Mutating a minibinder against a Spirochaetota DUF503 protein

Target, a DUF503 domain-containing protein from Spirochaetota: MFIIIGYVKFFIEEASSLKDRRNIVKSVLRSLKNRFNISLVEWEDGEDFHYGKIGISAICNGRSSVNSLKEKIINFIDSYYPGRICDYSFQIEDIGDFDR

Starting binder: HSSSSASLEELVKILERMQRIFKKFKKNAPSGMSAKNLIELASSFFEQFANAKGLDPEEKEILAEFLEMLKKKLEEDDDDDDDDDDDFRRRRSS

A model of the two together, with the target as the first chain:
């Protein structure tokens, strides 16, 4: 089993308040949750409402599956805000197997 | 019950690795990530793991203990400054 954990930061040009940022980020989180079976959190990062940041973690059974999931997540976010991802980082580790 | 014992041993190894990756992620993340946000992500992830693997009540108790230890560690690491401090952080250049 592999774990992936990371964050994505993106620029929200149209946001005009912290409330706008929160609403836009929550819409992205809702869409991700509907598309993928992953753990998500909204990251409130200071007073700059032009930047949204989310935390992501998931479990995958194979290394190719976890790399594919990472790419699908990034492409999905980029489909909402083309060219607006400012920064992202993911860590992938093999955590071993657990069979019952 | 040797298979049960082997199963618990593998569970403990996995939970230790899960703790390690969350701690490592906190160390490597940009400054400004709060322990609260990371604890929320960890709690959700541990719950997803428990459900995906169909953990029984005893196994869930073990998982809960590991999650609580992780939460304490993440909160401790919010204490930012007292490490030794150092020279490179506060270089007296000039």
């Amino acid at each position: 089993m592999f774990i992936i954990i990371g964050y994505v930061k993106f620029f929200i040009e149209e946001a005009s308040s912290l409330k706008d940022r929160r609403n836009i980020v929550k819409s992205v989180l809702r869409s991700l949750k509907n598309r993928f079976n992953i753990s998500l959190v909204e990251w409130e990062d200071g007073e700059d409402f032009h930047y949204g940041k989310i935390g992501i973690s998931a479990i995958c059974n194979g290394r190719s599956s976890v790399n594919s999931l990472k790419e699908k997540i990034i492409n999905f976010i980029d489909s909402y805000y083309p060219g607006r991802i400012c920064d992202y980082s993911f860590q992938i580790e093999d955590i071993g197997d657990f069979d019952r | 019950h040797s298979s049960s014992s082997a199963s618990l041993e593998e569970l403990v190894k996995i939970l230790e690795r899960m703790q390690r990756i969350f701690k490592k992620f906190k160390k490597n993340a940009p400054s400004g990530m709060s322990a609260k946000n990371l604890i929320e992500l960890a709690s959700s992830f541990f719950e997803q793991f428990a459900n995906a693997k169909g953990l029984d009540p005893e196994e869930k108790e073990i998982l809960a203990e590991f999650l609580e230890m992780l939460k304490k560690k993440l909160e401790e690491d919010d204490d930012d400054d007292d490490d030794d401090d150092d020279d490179f952080r506060r270089r007296r250049s000039s």

The structures and the effects described here were all computed from models of the binding interface, not measured.

The first candidate was R17W + F49S. The binder's Arg17 had hydrogen-bonded to the backbone of target Ile95, and Phe49 had rested against target Met1 and Ile59. It scored below the parent (the best design so far, here the starting one). The binder shifted, Trp17 settled on target Phe98, and Ser49 hardly reached Ile59. Lost hydrophobic packing was a plausible cause.

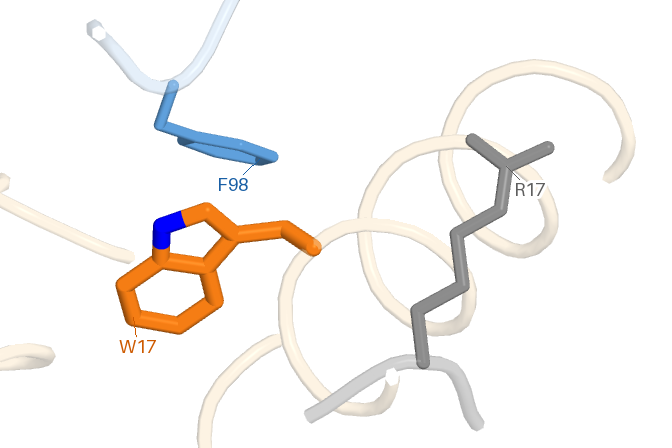
R17W beside target Phe98, with the parent overlaid on the candidate's pose, the old side chain gray, the new one orange and the target blue. The close-ups each come from a single predicted structure, whose polar contacts are dashed; some don't hold up in repeat predictions, and the text doesn't count them.

E10L + F25P replaced Glu10, which only grazed the target, and Phe25, which covered target Ile5, Gly6, Tyr7, Trp43 and Gln91. Predicted affinity fell sharply, and no reliable binding pose emerged. Proline probably distorted the first helix as well as removing a well-used ring.

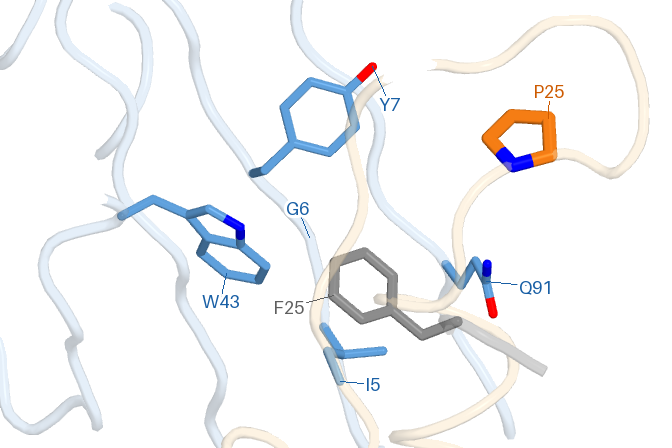
F25P overlaid on the parent's pose, with target Ile5, Gly6, Tyr7, Trp43 and Gln91.

In L11A + K53G, both original residues had touched target Phe98, and Lys53 also met Met1. The calculation disfavored the pair. Ala11 had no stable contact, Gly53 only brushed Phe98, and the binder moved. Shortening both side chains likely left that target ring poorly covered.

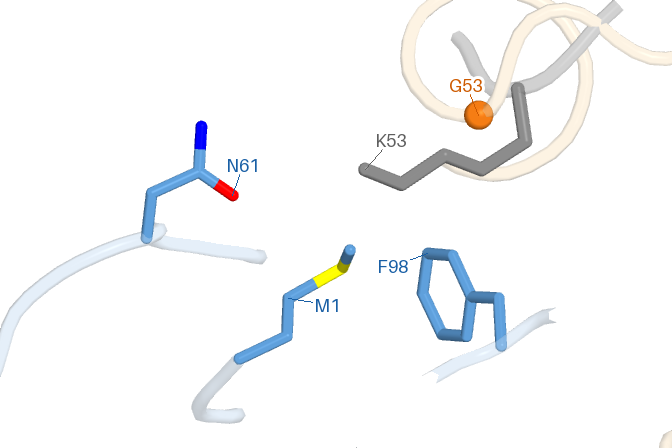
K53G with target Met1, Asn61 and Phe98.

S7M + F25L changed Ser7, at the fringe of target residues Phe98 to Arg100, and the broadly packed Phe25. This candidate came out behind in the prediction. Met7 reached Phe98 and Arg100, but Leu25 kept only Ile5, suggesting that leucine was too small to span the strand surface the ring had covered.

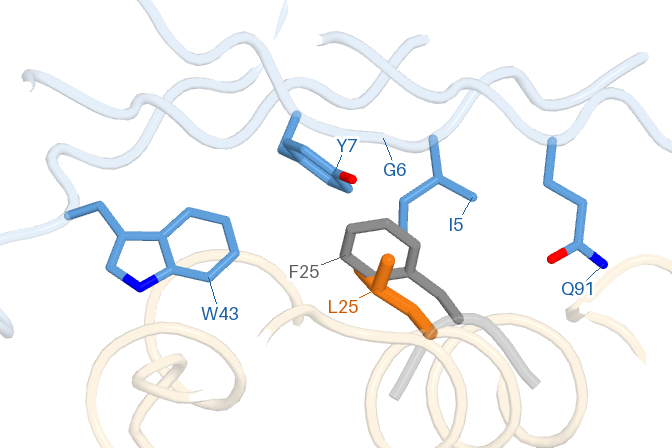
F25L with target Ile5, Gly6, Tyr7, Trp43 and Gln91.

E10F + R17L put hydrophobic residues in place of the peripheral Glu10 and of Arg17, which lay along target Ile95. The result was a large predicted loss. Both new side chains met target Phe98, but the pose changed, taking binder Leu11 off Phe98 and Ile14 off Met1 and Ile95. The new packing may have competed with the old.

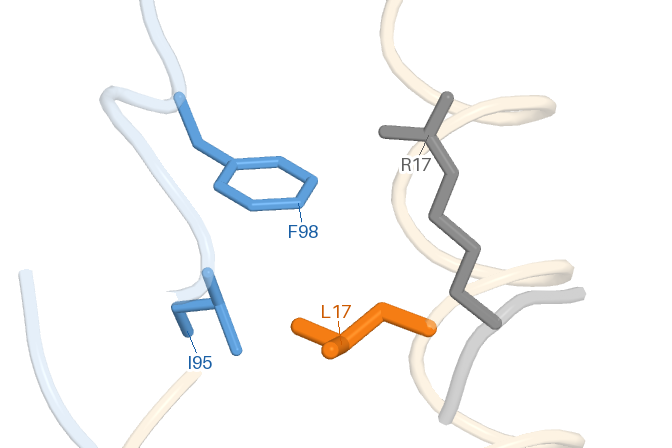
R17L with target Ile95 and Phe98, the parent overlaid on the candidate's pose.

Next came I21K + F22V. Ile21 had sat on target Ile3, Ile5 and Glu93, and Phe22 on Ile5. Predicted affinity fell. Lys21 formed a salt bridge with Glu93, but neither new residue packed properly on Ile5. The ion pair apparently could not make up for uncovering that hydrophobic side chain.

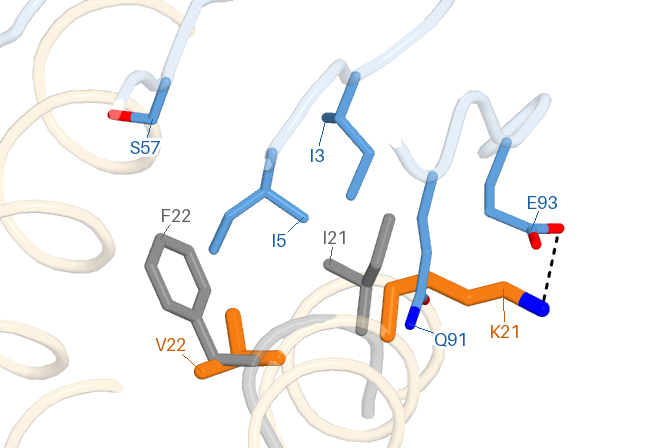
I21K + F22V with target Ile3, Ile5, Ser57, Gln91 and Glu93.

R17N + L41M altered Arg17, the partner of target Ile95, and Leu41, which nestled among target Ile5, Ser39 to Val41 and Gly55 to Ser57. It scored below the parent. The binder shifted, with Asn17 bonding to the backbone of Phe98, while Met41 lost Ile5, Ser39 and Leu40. Methionine may have fitted less snugly, though either mutation could have been responsible.

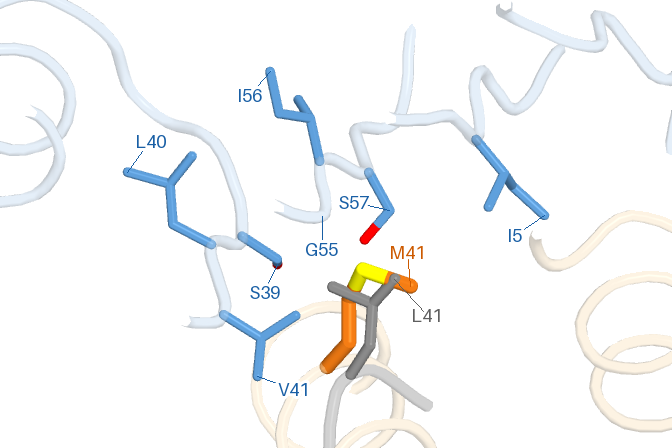
L41M with target Ile5, Ser39 to Val41 and Gly55 to Ser57.

Q48E + K53W involved Gln48, hydrogen-bonded to target Ser39 and the Ile38 backbone, and Lys53, which lay on Met1 and Phe98. The prediction was essentially unchanged, and the parent stayed. Glu48 kept only the Ser39 bond, while Trp53 retained lysine's partners and added Ile59. Position 53 seemed to have room for bulk, though a gain and a loss may have canceled.

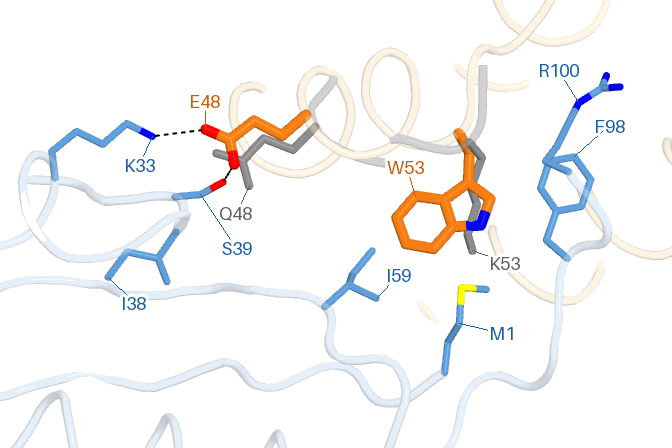
Q48E + K53W with target Met1, Ile38, Ser39, Ile59 and Phe98.

N37S + L41I changed Asn37, which leaned on target Trp43, and Leu41, seated on the target's strands. The calculation disfavored it. Ser37 only skimmed Val41 to Glu44, and Ile41 gave up the same partners as methionine had. Isoleucine branches closer to the backbone than leucine does, so shape probably mattered here as well as hydrophobicity.

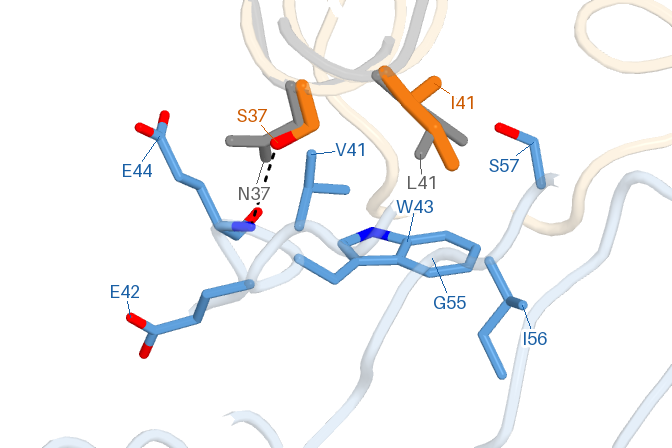
N37S + L41I with target Val41 to Glu44 and Gly55 to Ser57.

N37D + Q48N revisited Asn37, beside target Trp43, and Gln48, bonded to Ile38 and Ser39. Predicted affinity rose, and this candidate became the parent. Asp37 hydrogen-bonded to the backbone of target Glu44, and Asn48 kept the Ser39 bond. The new backbone bond may have helped, but neither mutation was tested alone.

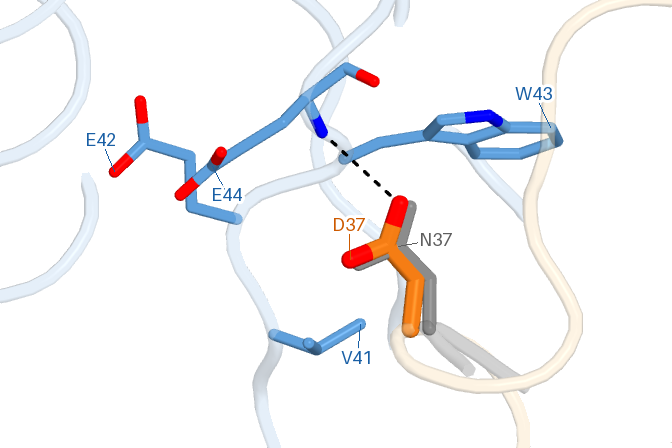
N37D with target Val41, Glu42, Trp43 and Glu44.

L55N + E59P replaced Leu55, a loop residue against target Phe98, and Glu59, which formed a salt bridge with target Arg100 from the third helix. It came out far behind in the prediction. Neither new residue held a contact, and the pose shifted. The binder had likely lost much of its hold on the target's tail, with proline perhaps also disturbing the helix.

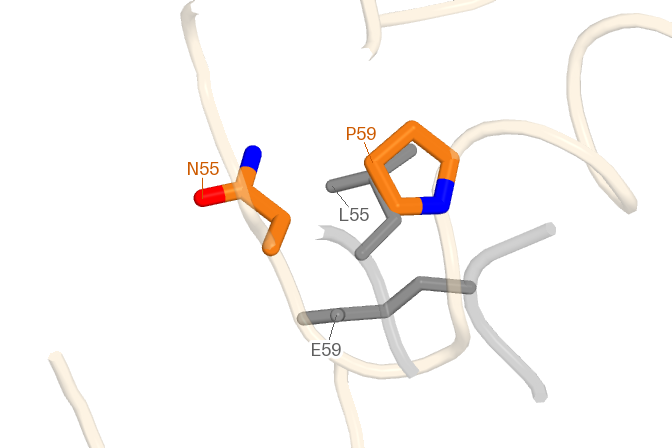
L55N + E59P, with the parent overlaid on the candidate's pose.

S7Q + D86L changed Ser7, marginally in touch with target Phe98, and Asp86, which had no consistent contact. It scored level with the parent and was not kept. Gln7 bonded to the backbone of target Asp99, and Leu86 stayed out of the interface. A hydrogen bond at an exposed edge often adds little, since water can supply the same.

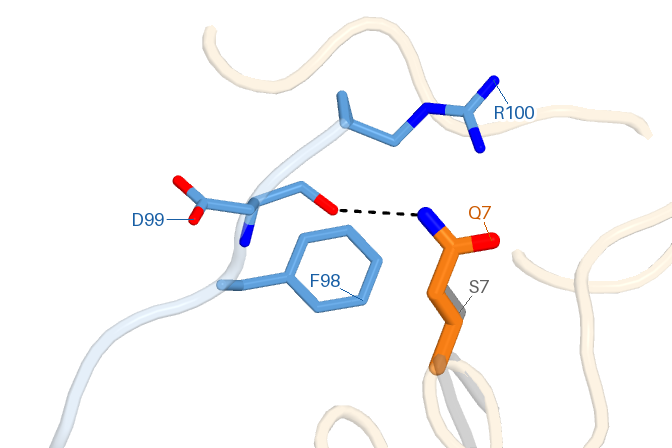
S7Q with target Phe98, Asp99 and Arg100.

R17A + I21F took away Arg17, bonded to the target's Ile95 backbone, and Ile21, then resting on Ile3 and Ile5. There was no clear predicted change, so the parent remained. Ala17 still touched Ile95, and Phe21 extended to Gln91, Ile92 and Glu93, although binder Phe25 lost target Tyr7. Either the arginine's bond was dispensable or the larger ring compensated for it.

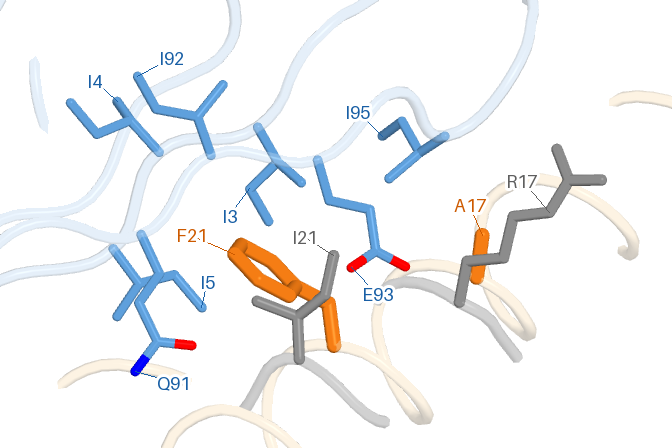
R17A + I21F with target Ile3, Ile5, Gln91 to Glu93 and Ile95.

E10R + M18R placed arginines at Glu10, on the rim near target Asp97 and Phe98, and at Met18, which contacted Ile95. Predicted affinity dropped steeply, and the model found no dependable pose. Burying a charge against Ile95 was a likely problem. However, every candidate that changed Glu10 did very poorly, so that position could not be cleared, even though its sparse contacts offered no explanation.

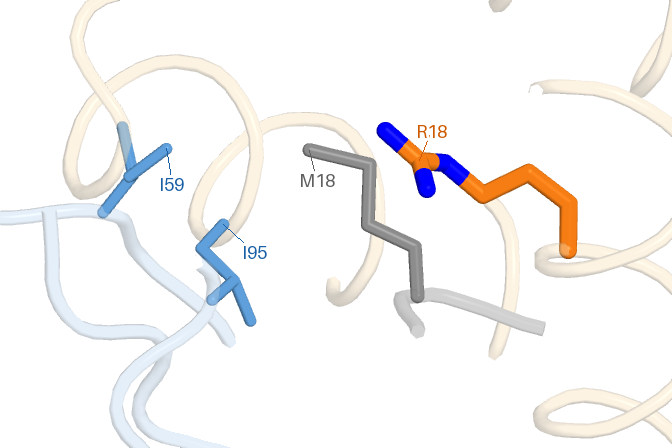
M18R overlaid on the parent's pose, with target Ile59 and Ile95.

A29L + D37F enlarged Ala29, a loop residue touching target Trp43, and Asp37, bonded to the Glu44 backbone. The calculation favored it, and it became the parent. Leu29 stayed on Trp43, Phe37 spread across Val41, Trp43, Glu44 and Asp45, and binder Met33 picked up target Tyr7 and Lys53. More nonpolar surface around the tryptophan probably outweighed the lost hydrogen bonds.

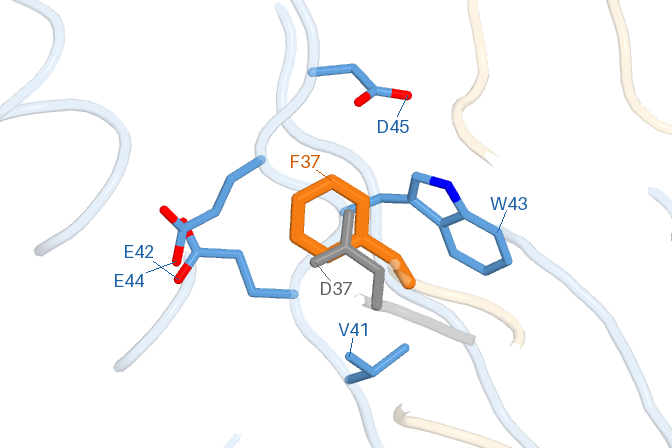
D37F with target Val41 to Asp45.

F37D + K53L returned Phe37, lying across that Trp43 patch, to aspartate and replaced the binder's Lys53, which met target Met1 and Phe98. This gave a predicted loss. Asp37 regained the Glu44 bond and touched Trp43, but lost Val41 and Asp45. Leu53 kept lysine's packing partners, which pointed to the missing ring as the likelier cause without proving it.

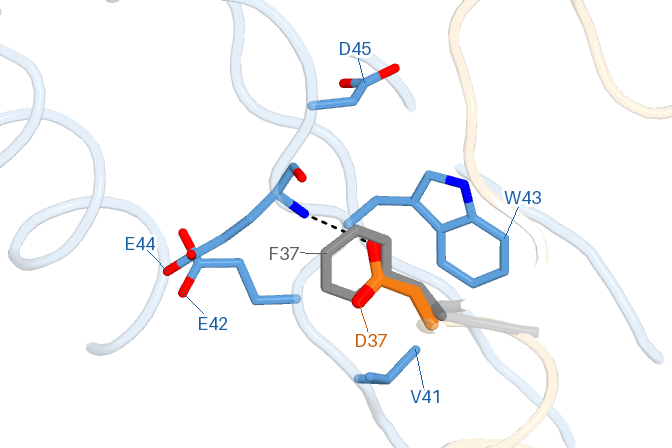
F37D with target Val41 to Asp45.

The best design overall was the A29L + D37F candidate, which differed from the start by A29L + N37F + Q48N. It scored above the starting binder, and its interface was predicted with confidence.

Its sequence: HSSSSASLEELVKILERMQRIFKKFKKNLPSGMSAKFLIELASSFFENFANAKGLDPEEKEILAEFLEMLKKKLEEDDDDDDDDDDDFRRRRSS

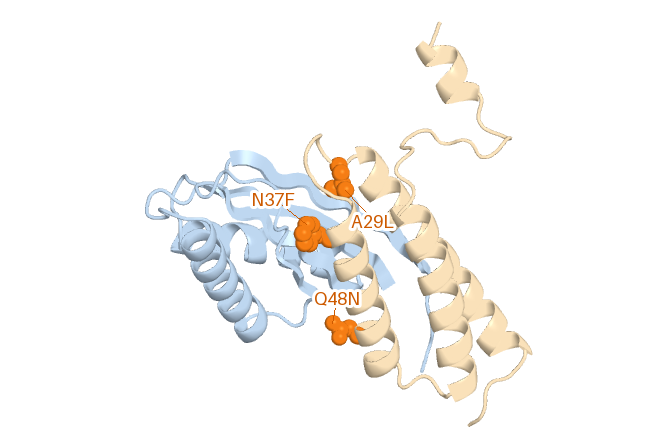
The final complex, with the target pale blue, the binder pale orange and the side chains that differ from the start as orange spheres.

For this target, the predictions favored broad hydrophobic cover of the strands. That meant an aromatic ring at binder position 25 over target Ile5 and Tyr7, nonpolar residues at 21 and 22 over Ile3 and Ile5, and leucine at 41 in preference to isoleucine or methionine. Binder Phe45 and Phe49 extended this cover to Ile59. Around target Trp43, the favored combination was leucine at 29 with phenylalanine at 37.

Toward the target's tail, the predictions favored keeping binder Leu11, Ile14, Met18 and Leu55 against Ile95 and Phe98, with a long or bulky side chain at 53. The polar contacts retained were binder Lys24 to target Glu93, Glu59 to Arg100, Asn48 to Ser39 and Arg17 to the Ile95 backbone.

The calculation disfavored candidates that put proline in a helix, placed charges on the hydrophobic face, shrank the side chains covering Phe98, or shifted the pose as position 17 moved onto Phe98. Extra contacts from position 7 brought no evident benefit. Because every candidate carried a pair of mutations, these preferences for single positions remain inferences.